# Refining a minibinder against a YlbF family regulator

The target is a YlbF family regulator from Eubacteriales, possibly a single domain of the full protein. Its binding site is mostly helical, with some loop residues, and mixes hydrophobic side chains with polar and charged ones.

Target sequence: MNEIKDCIDALLAAVQNSEEYQEFMKYKALVEQDPGLMERVNAFRANNFRLQNEANRDELFRVTEQLNRESRELRSDPLVNAFLDAELALCKLMQRICKSLTEGIELDVPEL

The starting binder had three helices and 65 residues: MSERVREAKQMYRQNMLAYRLLAGEDFDEEAYRRFEGWVKYQLIRFLIQDGASKEELAALLEFFQ

A model of the two together, with the target as the first chain:
Amino acid sequence: MNEIKDCIDALLAAVQNSEEYQEFMKYKALVEQDPGLMERVNAFRANNFRLQNEANRDELFRVTEQLNRESRELRSDPLVNAFLDAELALCKLMQRICKSLTEGIELDVPEL
Amino acid sequence: MSERVREAKQMYRQNMLAYRLLAGEDFDEEAYRRFEGWVKYQLIRFLIQDGASKEELAALLEFFQ
Repeated sequence: MNEIKDCIDALLAAVQNSEEYQEFMKYKALVEQDPGLMERVNAFRANNFRLQNEANRDELFRVTEQLNRESRELRSDPLVNAFLDAELALCKLMQRICKSLTEGIELDVPEL
Repeated sequence: MSERVREAKQMYRQNMLAYRLLAGEDFDEEAYRRFEGWVKYQLIRFLIQDGASKEELAALLEFFQ
């Protein structure tokens, strides 16, 4: 019990010291210093969540076109582009951890 | 079904299962749902950056419904 908790704390510390996390926090802070840029990023995130949760089957192709367009428009600002890239790099690190954990304990994870 | 979509679905499941395993006794349903939203959001963005087709993105969105 304490051993697992200690390992989780150590993993968190390792992630917080990773290049991926530090790059993400760096660009997050830079974007937050410009309220206009942060507002654009937050609007994209909110719209993305709304579209994913409200889209029905008939709207799926329209939604994907809208997400592609909005992503390209956001990336036109070099600082926002760097922030979005850093965010995805951190996501890849998190996925590696999740993959290792679930595969290492051999849980039966359905394939669809 | 596209290999890219199959892998994305598996990534989603691995993330959601890993969250429950790591949360243990501290499991919080609201935090879990926020994490789920974040995972869905990032997987869509990952596929866009990876060059997924409109059909592939639509398939993943349909799976999230």

Every structure and outcome here reflects a computational view of the interface, not a laboratory measurement. Each variant was made from the current lead, the best design up to that point, and compared with it. Target residues are always labelled as such; all others belong to the binder.

## Polar contacts along the three helices

The predicted call for F64E was worse. F64, at the end of helix 3, had only grazed target Q52, yet with glutamate there the binder could not be placed reliably on the target. So light a contact does not explain the result, although the aromatic ring may have supported the binder's own fold.

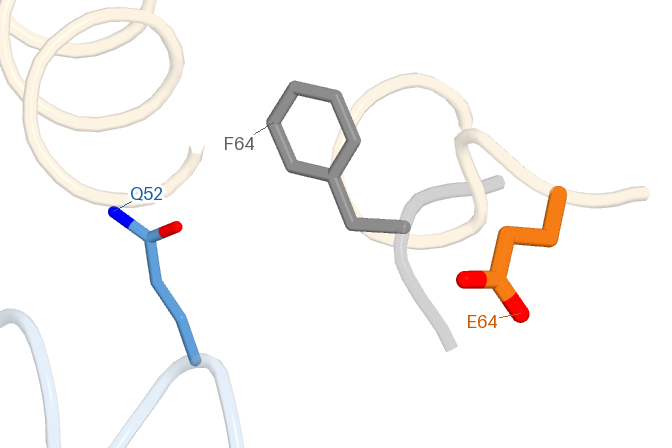
F64E is shown near target Q52, with the variant laid onto the earlier design's pose, the old side chain gray, the new one orange and the target residue blue. Here and below, any dashes link polar atoms that lie close in one sampled model; some don't hold up in repeat predictions, and the text doesn't count them.

Relative to the current lead, Q14Y weakened the predicted association. Q14, on helix 1, had hydrogen-bonded to target Q95 and E103 while resting against target K99 and T102. With tyrosine, the binding geometry became uncertain. A rigid ring probably could not replace a flexible amide that both donates and accepts hydrogen bonds.

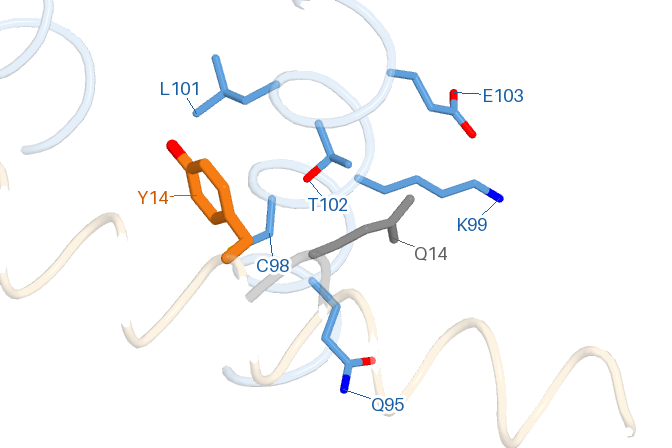
Q14Y is shown with target Q95, K99, T102 and E103.

R45Q+F46Q was expected to improve binding, and it became the current lead. On helix 2, R45 had formed a salt bridge with target E87 and met target L84 through packing and a backbone hydrogen bond; Q45 lay against target F44 instead. Q46 kept the contact that F46 had made with target K92, added target L88 and hydrogen-bonded to target Q95.

Elsewhere, Q10 reached target V109 and Q49 reached target R75, while Q14 and N15 lost their hydrogen bonds to target Q95. Glutamine may suit this partly polar surface, but neither mutation was tested alone, so the credit belongs to the pair.

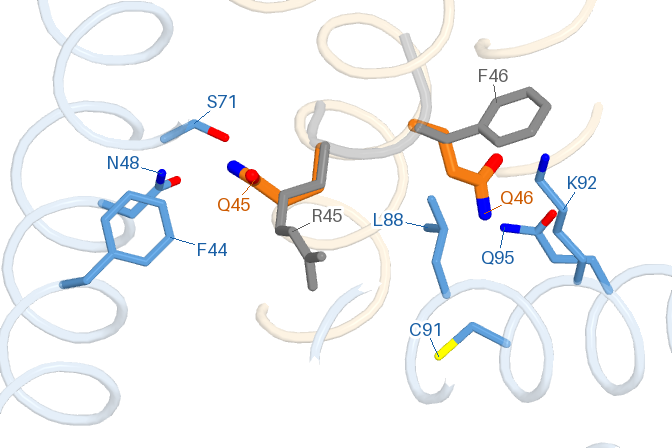
R45Q+F46Q is shown with target F44, L88, K92 and Q95.

## The contact faces of helices 3 and 1

In mutant L61F, modelled binding was diminished. L61, on helix 3, had nestled among target Q52, L60, V63 and L67, whereas phenylalanine met only target T64 and L67. Contacts also disappeared between Q10 and target V109, I44 and target Q52, and I48 and target L67. This largely hydrophobic patch seemed to fit a branched side chain better than a broad ring.

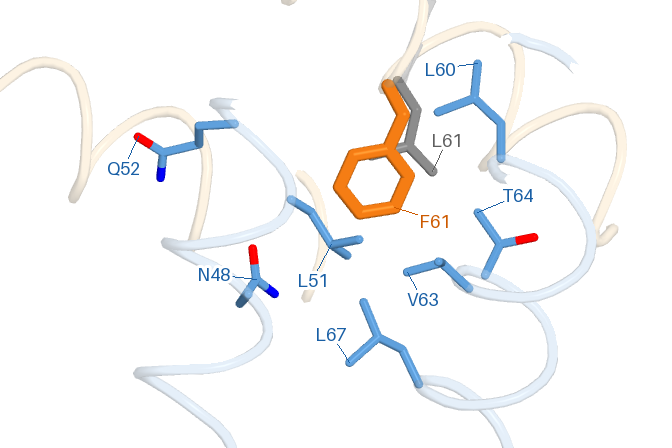
L61F is shown with target Q52, L60, V63, T64 and L67.

In the K54R variant, predicted binding was about as strong as in the current lead, so lysine stayed. Both side chains, on helix 3, lay against target F61 and formed a salt bridge with target E65, as fits a swap that conserves positive charge. A new contact between L21 and target I105 brought no evident benefit.

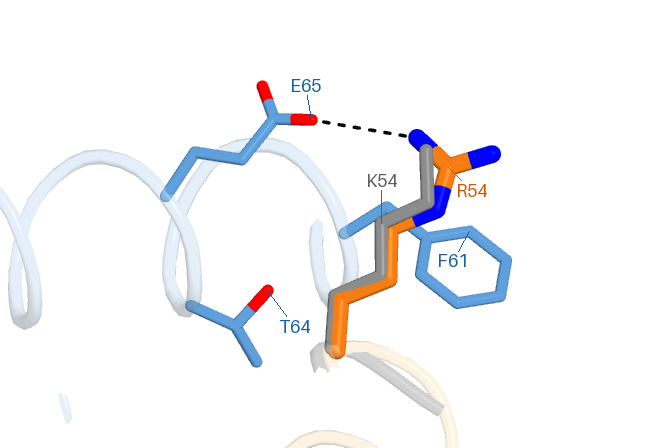
K54R is shown with target F61, T64 and E65.

For M11A, the computed call was better, and the mutation joined R45Q+F46Q in the current lead. M11, on helix 1, had leaned on target Q95, which alanine scarcely reached. L21 gained contact with target I105, and Q10 lost target V109. The contacts do not readily explain the gain; one possibility is that a small side chain eased crowding around target Q95.

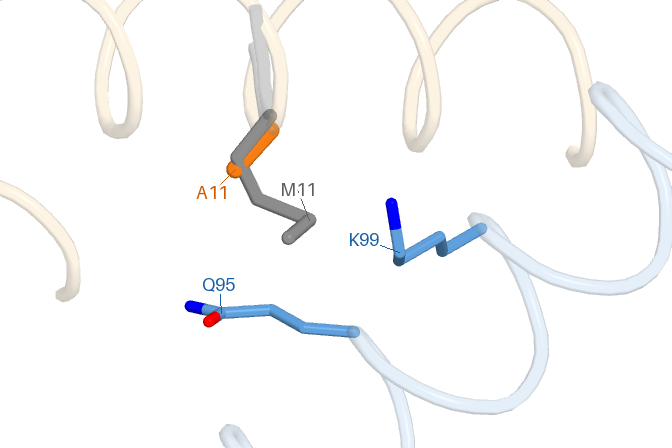
M11A is shown with target Q95 and K99.

Compared with the current lead, R13F+L61F weakened the modelled association. On helix 1, R13 had contacted target E111 and L112, while F13 met target P110 and L112. This time F61 kept all of leucine's partners and added target T64. K54 gained contact with target E65, but W38 lost target E87 and I44 lost target Q52. Removing a positive charge near target E111 could have hurt, but L61F had already fared worse alone, so the effect of R13F remained unresolved.

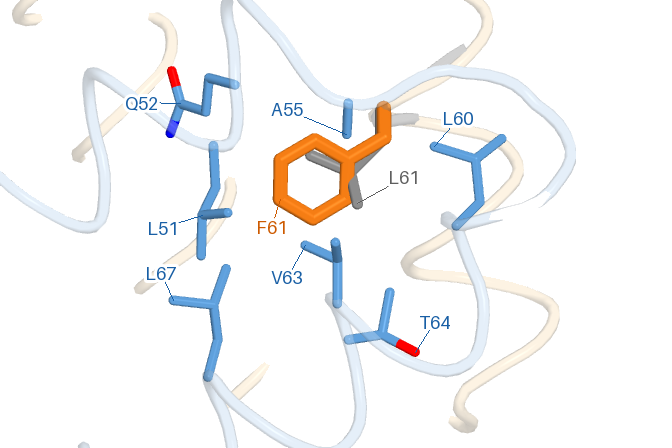
The L61F mutation of R13F+L61F is shown with target Q52, L60, V63, T64 and L67.

E62R was expected to leave binding about as it was, and it was not kept. Glutamate and arginine at this helix 3 position both rested on target L60, although L61 lost touch with target L67. Tolerance of a charge reversal suggested that the contact relied on the side chain's carbon stem more than on its tip.

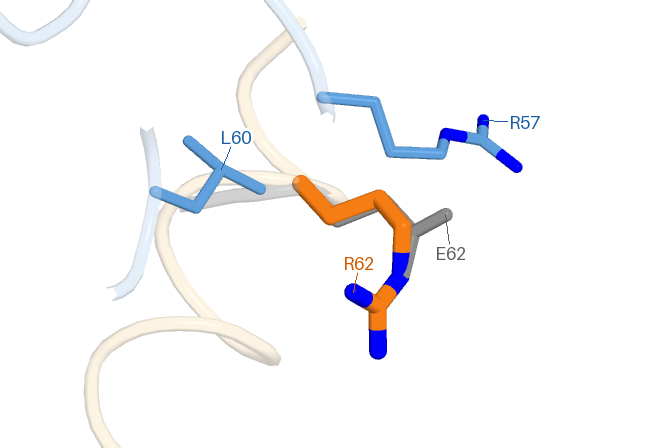
E62R is shown with target R57 and L60.

Mutant K54W roughly preserved predicted binding, leaving the current lead unchanged. Tryptophan lay against target F61 as lysine had, while E55 lost that same partner and L61 lost target L67. A larger aromatic surface apparently offered no net advantage here.

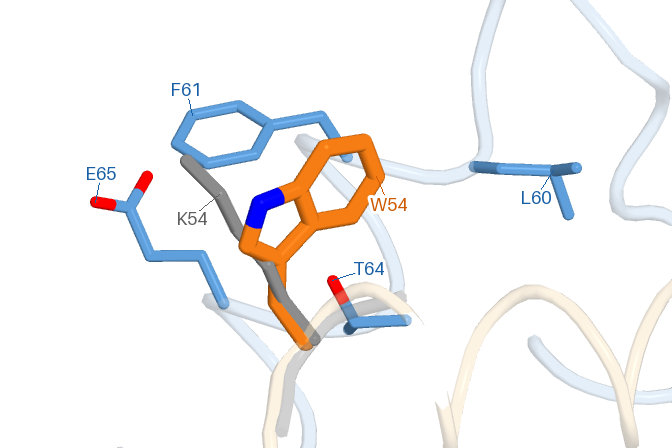
K54W is shown with target L60, F61, T64 and E65.

## Helix 2 and the binder's C-terminus

In the L43Q variant, computed binding was weaker than in the current lead. Both leucine and glutamine at this helix 2 position only brushed target Q95. Q45 gained a hydrogen bond to target N48, while packing was lost between L21 and target I105 and between Q42 and target E87. With so little direct contact, leucine may have mattered mainly to the binder's internal packing.

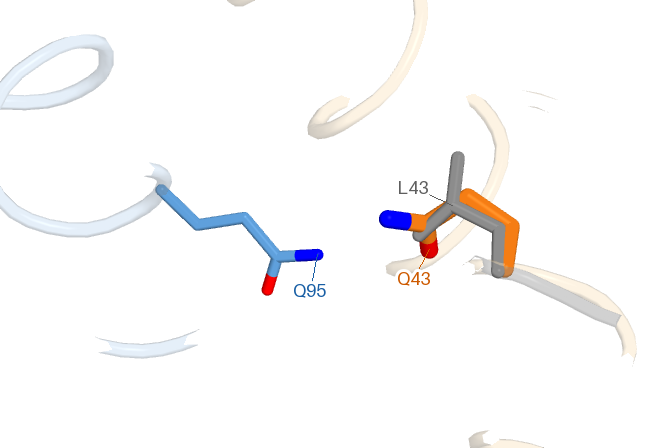
L43Q is shown with target Q95.

The predicted call for L43Y was far worse. Unlike leucine, tyrosine pressed against target Q95 and hydrogen-bonded to it, while L21 again lost target I105. These changes do not account for so large a drop. Both replacements could have disturbed a structural role for leucine, a cost that an extra hydrogen bond need not repay.

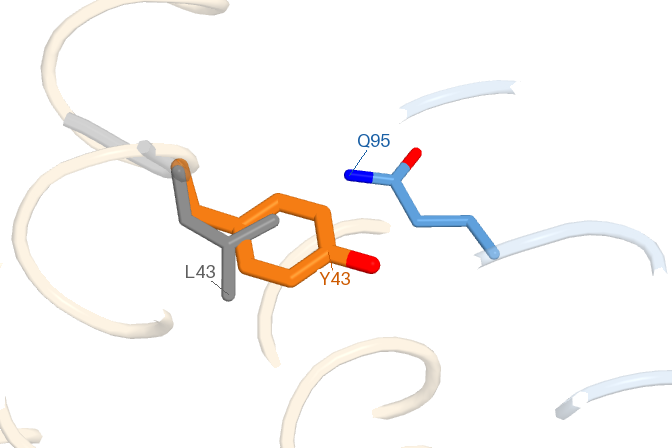
L43Y is shown with target Q95.

Relative to the current lead, G37V did not appreciably alter the predicted association, and it was set aside. Glycine, on helix 2, had hardly reached target F49, whereas valine settled against it. The pairing was chemically reasonable, but added hydrophobic contact was not enough to lift the design.

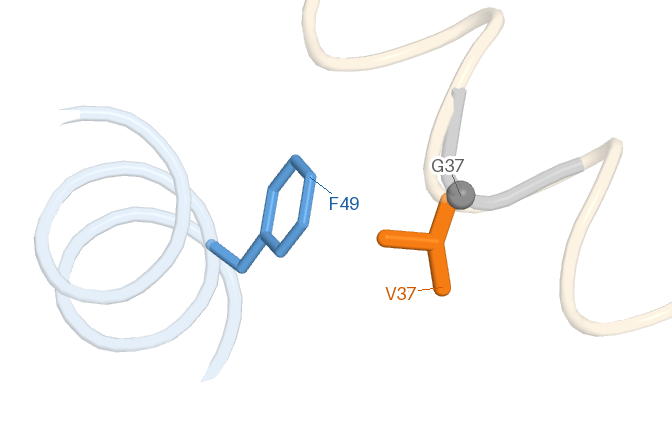
G37V is shown with target F49.

Q65L was expected to leave binding much the same, so glutamine stayed. This C-terminal loop residue had hydrogen-bonded to the backbone of target Q52. Leucine, whose side chain cannot make that bond, merely skimmed target A55, N56, R57 and L60. The bond therefore seemed dispensable, perhaps because chain ends are often mobile.

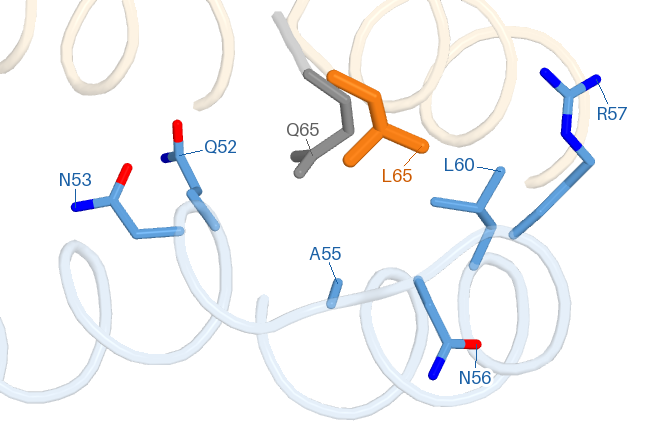
Q65L is shown with target Q52, A55, N56, R57 and L60.

In mutant Q42L+Q46R, modelled binding was greatly diminished. On helix 2, L42 retained glutamine's packing against target E87 and C91 but lost its hydrogen bond to target E87. R46 kept the hydrogen bond to target Q95 and the contact with target K92, but lost target L88 and placed a positive charge close to that lysine. W38 also lost contact with target E87. Both an unsatisfied carboxylate and charge repulsion were plausible costs, and this variant could not separate them.

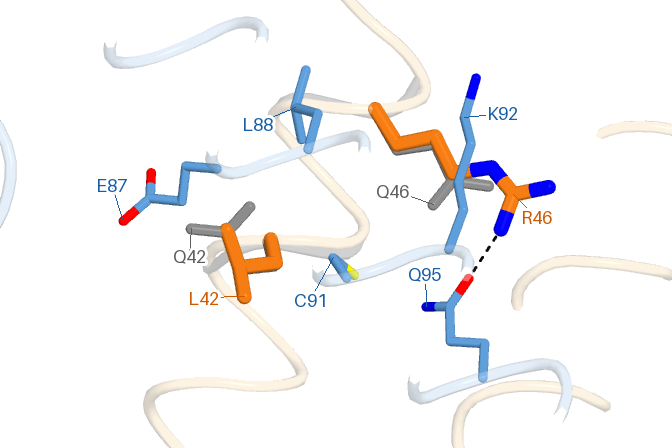
Q42L+Q46R is shown with target E87, L88, C91, K92 and Q95.

## Helix 1 against the target's helices

In the L22F variant, predicted binding was weaker than in the current lead. Leucine and phenylalanine both contacted target I8 and L101, while neighbouring L21 lost target I105. The ring found no new partner, and its bulk may have shifted helix 1, although the contacts alone did not establish this.

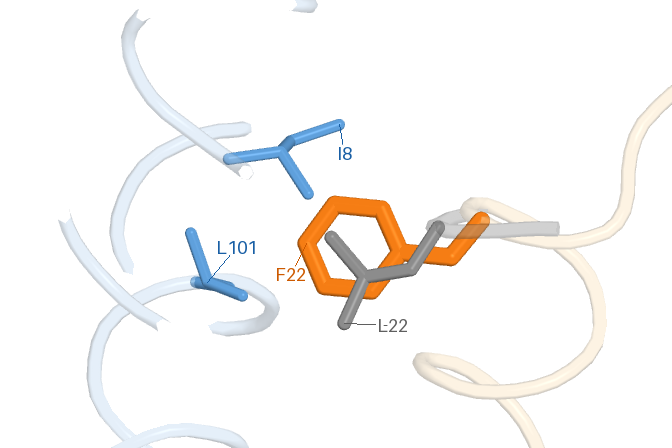
L22F is shown with target I8 and L101.

For N15M, the computed call was better, and the mutation was carried forward. N15 had contacted target C98, whereas methionine extended across target M94, Q95 and C98. A long, flexible, nonpolar side chain plausibly suited this sulfur-rich patch better than a short amide.

Nearby, A11 now rested on target Q95 and F35 on target M94. W38 exchanged packing against target R45 and E87 for a hydrogen bond to target E87. L21 lost target I105 here too, so that contact was a poor guide to outcome.

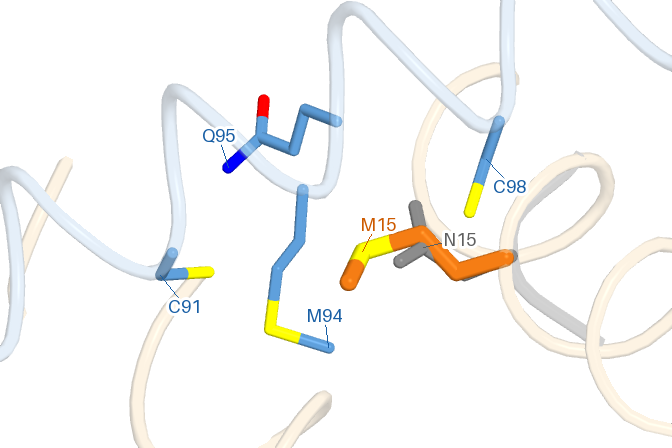
N15M is shown with target C91, M94, Q95 and C98.

## The interface as a whole

The best design overall carried M11A+N15M+R45Q+F46Q. It was predicted to bind far better than the starting design, and its interface was modelled with confidence.

Final sequence: MSERVREAKQAYRQMMLAYRLLAGEDFDEEAYRRFEGWVKYQLIQQLIQDGASKEELAALLEFFQ

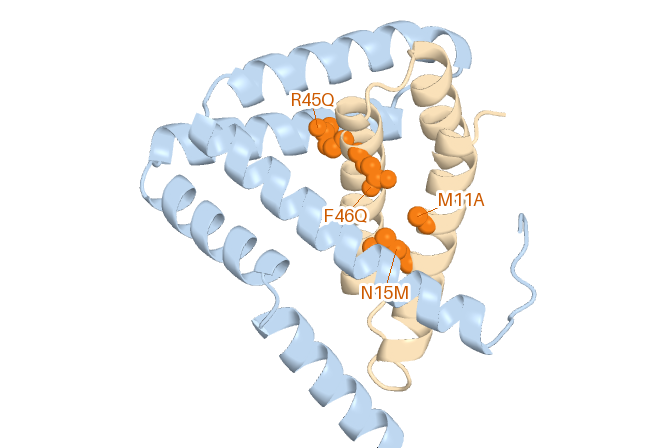
The whole final complex is shown with the target pale blue, the binder pale orange and the side chains of M11A+N15M+R45Q+F46Q as orange spheres.

On helix 1, the predictions favored a small residue at position 11, glutamine at 14 to hydrogen-bond with target E103, and methionine at 15 to cover target M94 and C98. L17, A18, L21 and L22 continued the nonpolar face over target I8, C98, L101, T102 and L107.

On helix 2, they favored neutral hydrogen-bonding side chains. In the final model, Q42 bonded to target E87, Q45 to target S71 and Q46 to target Q95, although these positions were only ever mutated in pairs. The untested aromatics W38 and Y41 supplied packing alongside them. On helix 3, leucine was preferred at 61 for the patch around target V63 and L67. Positions 37, 54, 62 and 65 tolerated the replacements tried without gaining from them.

The predictions argued against aromatic rings at 14, 22 and 61, glutamine or tyrosine at 43, glutamate at 64, and leucine at 42 combined with arginine at 46. Overall, they favored matching each side chain's size and polarity to its surroundings over simply adding bulk or contacts.